Substitutions in a minibinder against ribosomal RNA large subunit methyltransferase H

The target is bacterial ribosomal RNA large subunit methyltransferase H.

Target sequence: MFRIKLLWVGKTKETFLQEGILHYQKKLRSYLRLNCEEVHSSPHKKGGRNDSLREETQKILQRVDSAEQTIFLDEQGKGLSSKEFAAFLEQQMNSGISSMTFVIGGAYGFQQDLIPDSAKKIRLSEMTMNHQMIRIMFLEQLYRAFTIIRGESYHH

Starting binder sequence: MNDEELKKLKEEIKEVLEELVELIRKKDDLDKIFQKFSEVMELLYKYVYEKYGGDKEKLSEFADKAEDLLISAYKNGMSPEEAIEELDKILKS

The predicted pose of the binder on its target:
């Protein structure tokens, strides 16, 4: 079964948001094996926000397997519609890839100079800030993409 | 976007927010609730972006307030009138 690892920064504290994550994890179980992992957010240091963002991005990169395709959800990434995202995922699965990693940064995104130039960046929403709701919005888009791939109706 | 278009967008946001509040009050399907939540967030983001010209600190501030509003509406059972009142406060700040 196709595998996706989804990394995000910090805890999901609100019960409503935790329920949303669990809800989409259950719905996705018939399509793929999903693993959601959190990366600890870096506390502010005397060096300020930029040093915290660099440490945070470095922690993310330590959790990424270099043998797997990694997609950064980033405001500078290529904008994809739901149909385009579905086509992208289907192409990856048909190419023989068995797993992918998606990364959602913290509130201020990523330290961009640490991201390899070869890394793929996409954008599924015009929102440029990484709030905890983005985690649910991504999972919803992932679910929608798989309903498109399977030729199922997505209920609005 | 001109003032007329911004006014229409603001009215659309109110309409979608009322729909979200009704879905929450009915304890409707979580799919519908989260889809509507996402729709409200995207429309609000678009409105604030057009009004404030992509100022990232303003967008962050409004995104935080919007997320807090929608979480509160879910947890506390906010009426459509209360939701619109809170939205108006967010958009004035």
């Amino acid at each position: 079964m196709f595998r996706i690892k989804l990394l995000w920064v910090g805890k999901t504290k609100e019960t409503f948001l935790q329920e949303g994550i669990l809800h989409y994890q259950k719905k996705l179980r018939s399509y793929l094996r999903l693993n959601c992992e959190e990366v600890h957010s870096s506390p502010h240091k005397k060096g300020g926000r930029n040093d915290s963002l660099r440490e945070e991005t470095q922690k993310i990169l330590q959790r990424v397997d270099s043998a797997e395709q990694t997609i950064f959800l980033d405001e500078q990434g290529k904008g994809l519609s739901s149909k385009e995202f579905a086509a992208f995922l289907e192409q990856q699965m048909n190419s023989g890839i068995s797993s992918m990693t998606f990364v959602i940064g913290g509130a201020y995104g990523f330290q961009q100079d640490l991201i390899p130039d070869s890394a793929k960046k996409i954008r599924l929403s015009e929102m440029t800030m990484n709030h905890q709701m983005i985690r649910i919005m991504f999972l919803e888009q992932l679910y929608r993409a798989f309903t498109i791939i399977r030729g199922e109706s997505y209920h609005h | 976007m001109n003032d007329e278009e911004l006014k229409k967008l603001k009215e659309e946001i109110k309409e979608v927010l009322e729909e979200l509040v009704e879905l929450i009050r009915k304890k409707d399907d979580l799919d519908k609730i989260f889809q509507k939540f996402s729709e409200v967030m995207e429309l609000l983001y678009k409105y604030v972006y057009e009004k404030y010209g992509g100022d990232k600190e303003k967008l962050s501030e409004f995104a935080d307030k919007a997320e807090d509003l929608l979480i509160s509406a879910y947890k506390n059972g906010m009426s459509p009138e209360e939701a619109i009142e809170e939205l108006d406060k967010i958009l004035k700040s």

All structures and effects on binding described here are computational predictions, not measurements.

Trial 1. A63G+E67V changes two binder residues that lie against target H131; E67 also touches target M133 and hydrogen-bonds to the backbone of Q132 and M133. With both in place, the binder is predicted to bind about as well as the starting design, which is retained. G63 only grazes target M129, and V67 rests on target N130. The lost hydrogen bonds may be dispensable, or the two effects may cancel.

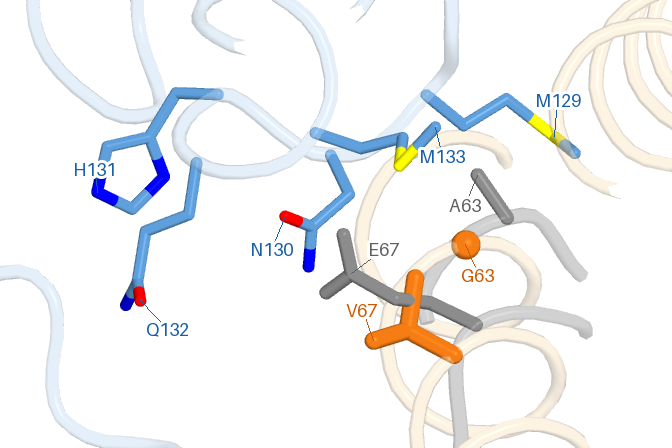
A63G+E67V near target M129, N130, H131 and M133, with old side chains gray, new ones orange and target residues blue. Dashes in these pictures mark polar contacts in a single prediction; some don't hold up in repeat predictions, and the text doesn't count them.

Trial 2. K56R replaces a lysine that forms a salt bridge with target E75. In predicted binding, it is neither a clear gain nor a loss, and it is not kept. Arginine forms the same bridge, suggesting that either positive side chain serves.

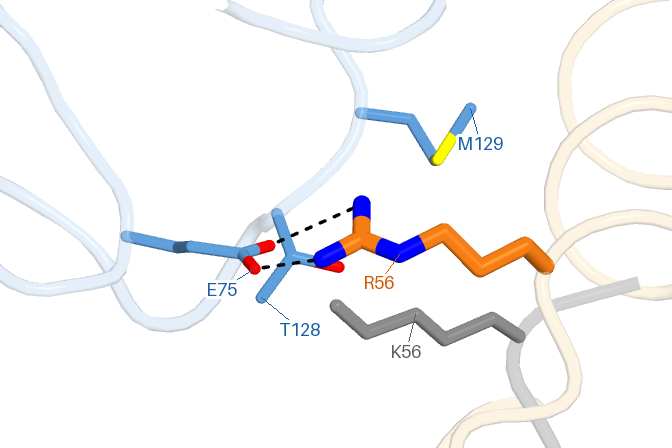
K56R with target E75, T128 and M129.

Trial 3. D31L+K56I replaces D31, which hydrogen-bonds to target H23 and pairs with target K27, and K56, the partner of target E75. The mutant is expected to bind less tightly than the starting design and is dropped. L31 lies against target Y24 and K27, while I56 scarcely reaches E75. Losing polar contacts at both sites is a plausible cause, though neither substitution is isolated.

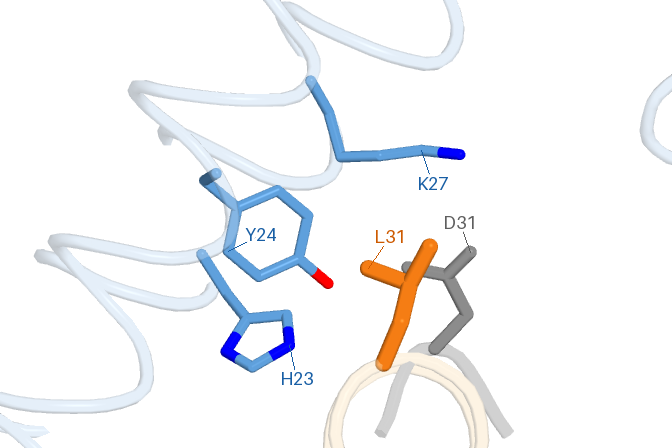
D31L with target H23, Y24 and K27.

Trial 4. D64F replaces an aspartate hydrogen-bonded to target H131. Predicted affinity decreases, and the variant is set aside. F64 meets target N130, the binder shifts, and its second helix loses contacts with target M137 and E140. The bulky ring may disturb how the binder sits.

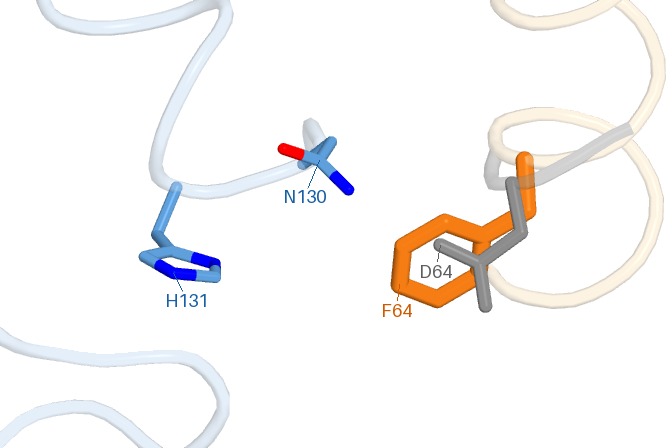
D64F with target N130 and H131.

Trial 5. S60P alters a serine in the binder's third helix that touches target M129. Following this change, the binder is predicted to bind about as tightly as before, so serine stays. P60 touches target Y108 as well as M129. Proline's tendency to strain helices may offset the added contact.

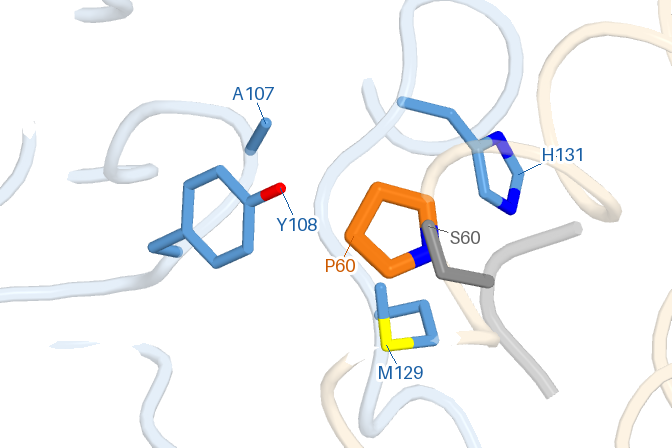
S60P with target A107, Y108, M129 and H131.

Trial 6. D29E+E67V+Y74H changes loop residue D29, which brushes target H23; E67, which contacts target H131 through M133; and Y74, which rests on target F16 and hydrogen-bonds to target E19. When these are introduced, predicted binding improves, giving a new best design so far. E29 has no stable target contact, V67 touches target N130 and M133, and H74 stays on F16. The binder shifts, bringing its L30 onto F16 and its F34 onto M133. This nonpolar packing may explain the gain, but no single substitution can be credited.

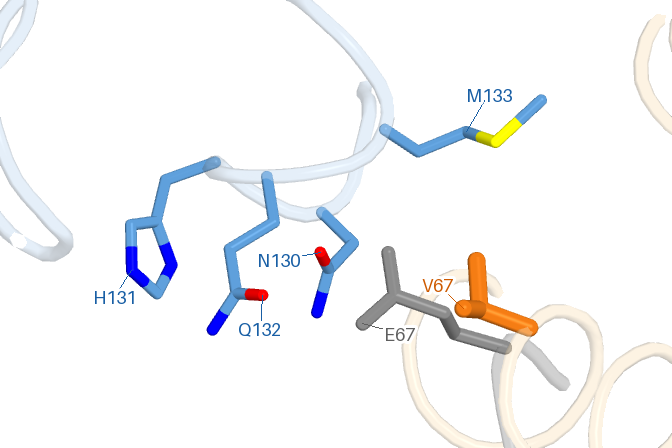
E67V with target N130, H131, Q132 and M133.

Trial 7. I33S+D64P+K75E replaces I33, which grazes target F16; D64, now hydrogen-bonded to target N130; and K75, which pairs with target E14. With these in place, predicted binding is far worse, and they are discarded. The binder cannot be placed reliably, so new contacts are unknown. Proline could distort the third helix, serine could weaken the binder's core, and glutamate could repel target E14.

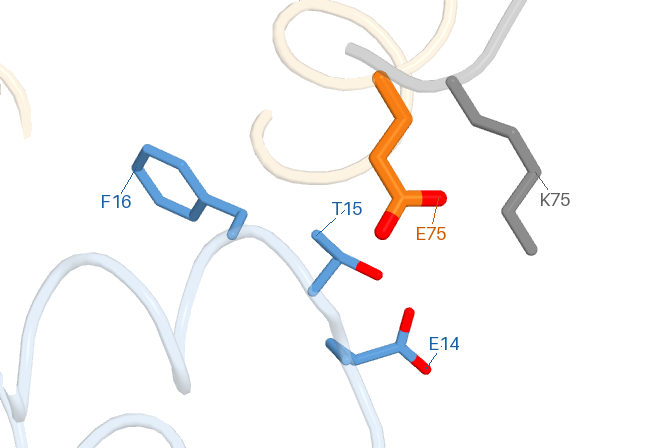
K75E with target E14, T15 and F16.

Trial 8. D31Y+F34W+V67S alters D31, beside target H23, Y24 and K27; F34, nestled among target F16, G20, M133 and I136; and V67, on target N130 and M133. In modelled binding, this is a large step backward and is not adopted. No dependable bound structure emerges. Tryptophan may be too large for the F34 site, although either other change could contribute.

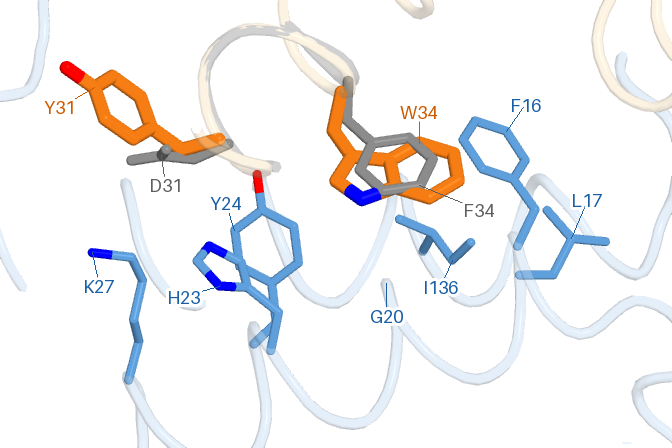
D31Y+F34W with target F16, G20, H23, Y24, K27 and I136.

Trial 9. I33W+A63M enlarges I33, at the edge of target F16, and A63, which sits against target M129. The mutant is expected to bind far less tightly than the best design so far, which stands. Its position on the target is uncertain. Crowding, within the binder or at the interface, is a possible cause.

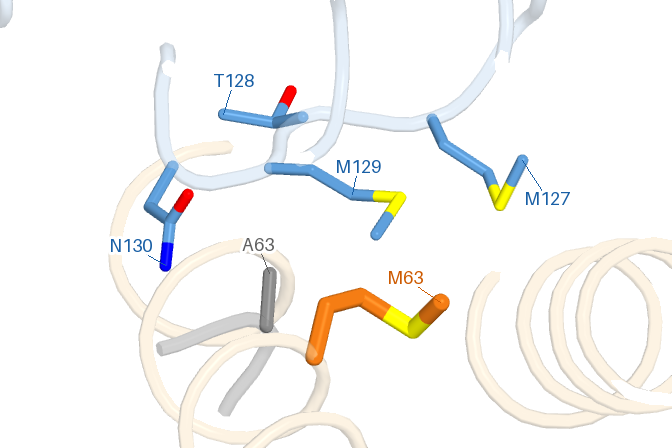
A63M with target M127, T128, M129 and N130.

Trial 10. D31E+I33M+Y45F changes D31, which contacts target H23, Y24 and K27; I33, which skims target F16; and Y45, which covers target E126, M127 and T128. Predicted affinity falls sharply, and the variant is dropped. E31 keeps the K27 salt bridge but lacks the hydrogen bond to H23, and M33 remains peripheral. F45 touches only E126, and binder K56 loses its bridge to target E75. These losses may add up, but do not clearly explain so large a decline.

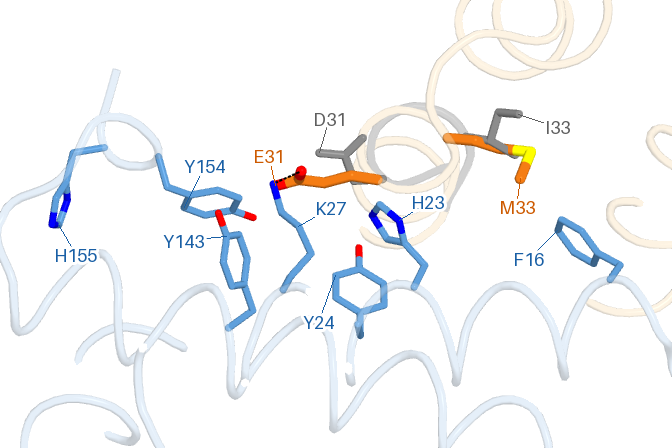
D31E+I33M with target F16, H23, Y24 and K27.

Trial 11. D31I+F37M+I71Q replaces the same aspartate, along with F37, on target M133, and I71, on target E14. Following these changes, the binder is predicted to bind less tightly, and none is kept. I31 touches target Y24, K27 and Y143, while M37 and Q71 both meet target F16, Q71 also hydrogen-bonding to its backbone. The binder shifts, and its F34 leaves M133. That rearrangement or the missing hydrogen bond to target H23 may be responsible.

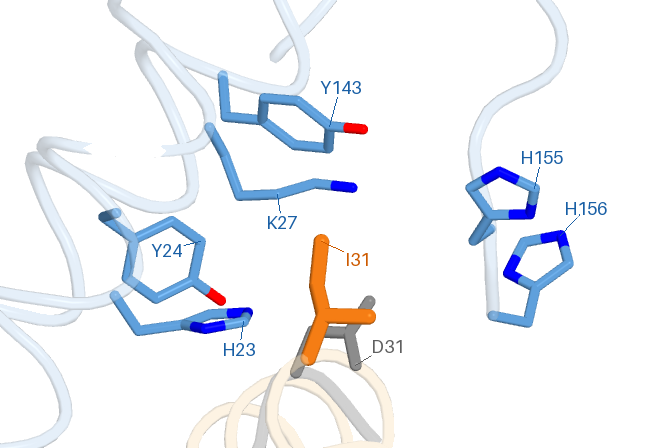
D31I with target H23, Y24, K27 and Y143.

Trial 12. D31H alone replaces the aspartate, which pairs with target K27, touches target Y24 and hydrogen-bonds through its backbone to target H23. When it is introduced, computed binding improves, and it is carried forward. H31 keeps the backbone bond, adds a side-chain bond to H23, and lies against target H23, Y24 and Y143. Binder F34 gains contact with target L17, Y24 and M137. A ring that both packs and hydrogen-bonds appears to outweigh the lost salt bridge.

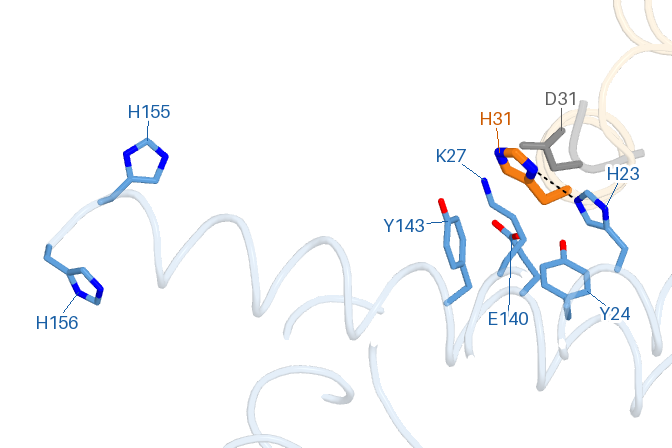
D31H with target H23, Y24, K27 and Y143.

Trial 13. Q35S+I71L changes Q35, which rests against target E140, and I71, against target E14. With both in place, the binder is predicted to bind better and becomes the best design so far. S35 hydrogen-bonds to target E140 and Y154, while L71 keeps the E14 contact. The short hydroxyl side chain is the likelier source of the gain, though the two are not tested separately.

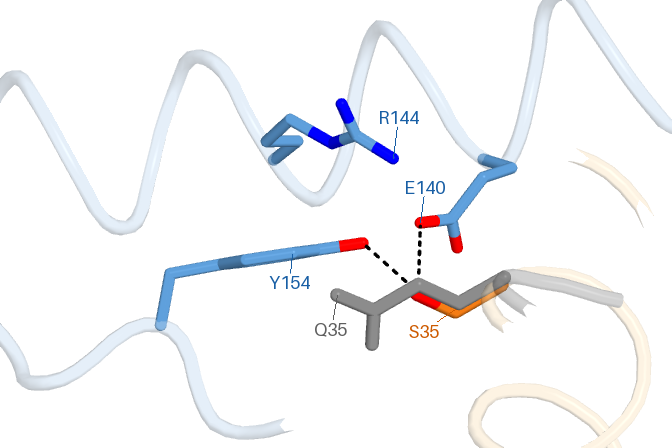
Q35S with target E140, R144 and Y154.

Trial 14. Y45A removes a ring lying on target E126 and M127. In terms of predicted binding, it is roughly level with the best design so far, and tyrosine stays. A45 still touches M127, suggesting that the ring adds little in this design.

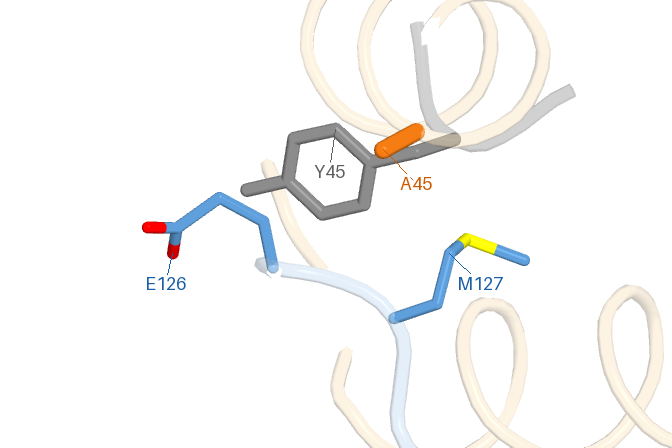
Y45A with target E126 and M127.

Trial 15. I33W+L70V+H74I alters residues around target F16: I33 brushes it, H74 rests on it, and L70 contacts both it and target M133. The mutant is expected to bind far more weakly and is discarded. No reliable binding position is found. Valine and isoleucine may suit the helix and F16 poorly; I33W, shared with trial 9, is also suspect but is not isolated.

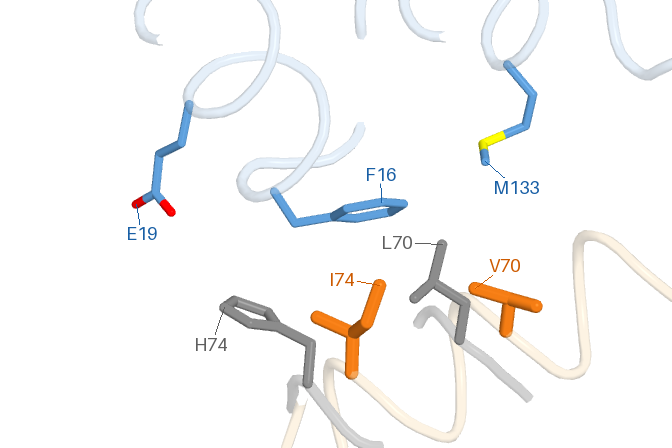
L70V+H74I with target F16, E19 and M133.

Trial 16. L30M+A63Q+L70Y replaces L30, on target F16, E19 and H23; A63, on target M129; and L70, on target F16 and M133. Predicted affinity drops steeply, and the best design so far is unchanged. The complex is too uncertain to assign contacts. Longer or bulkier side chains may overfill these largely nonpolar sites.

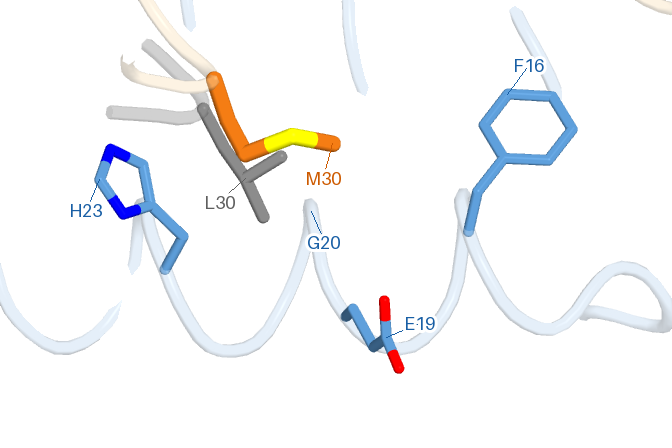
L30M with target F16, E19, G20 and H23.

The best design overall comes from trial 13. It carries D29E+D31H+Q35S+E67V+I71L+Y74H and is predicted to bind far better than the starting design, with a confidently modelled interface.

Final binder sequence: MNDEELKKLKEEIKEVLEELVELIRKKDELHKIFSKFSEVMELLYKYVYEKYGGDKEKLSEFADKAVDLLLSAHKNGMSPEEAIEELDKILKS

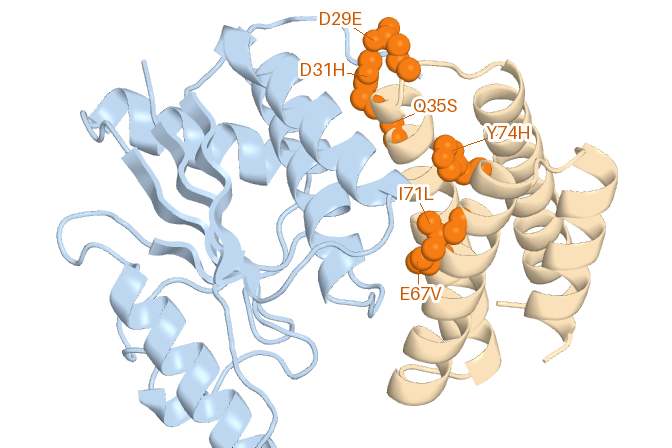
The final complex, with the target pale blue, the binder pale orange and side chains that differ from the start as orange spheres.

The predictions favor a binder whose second and third helices cover the target's nonpolar surface. At the center, binder F34 contacts target F16, L17, G20, Y24, M133, I136 and M137. Binder L30, F37, V67, L70 and H74 extend that packing around F16 and M133, while binder M41, L44 and the small A63 cover target M127 and M129. Support for these side chains comes from contacts and combined substitutions rather than individual tests.

Around this patch, the predictions favor specific polar partners. The clearest is histidine at binder position 31, which hydrogen-bonds to target H23 and packs among aromatic residues. Serine at 35 appears to suit target E140 and Y154, and either lysine or arginine at 56 pairs with target E75. In the final model, binder E29 supplies the salt bridge to target K27. Binder position 45 tolerates alanine, and position 60 tolerates proline.

The predictions disfavor phenylalanine at binder position 64. They also disfavor the tested combinations that place aliphatic residues at 31, enlarge 34 or 63, or replace I33 or L70, although the responsible substitution in each remains uncertain.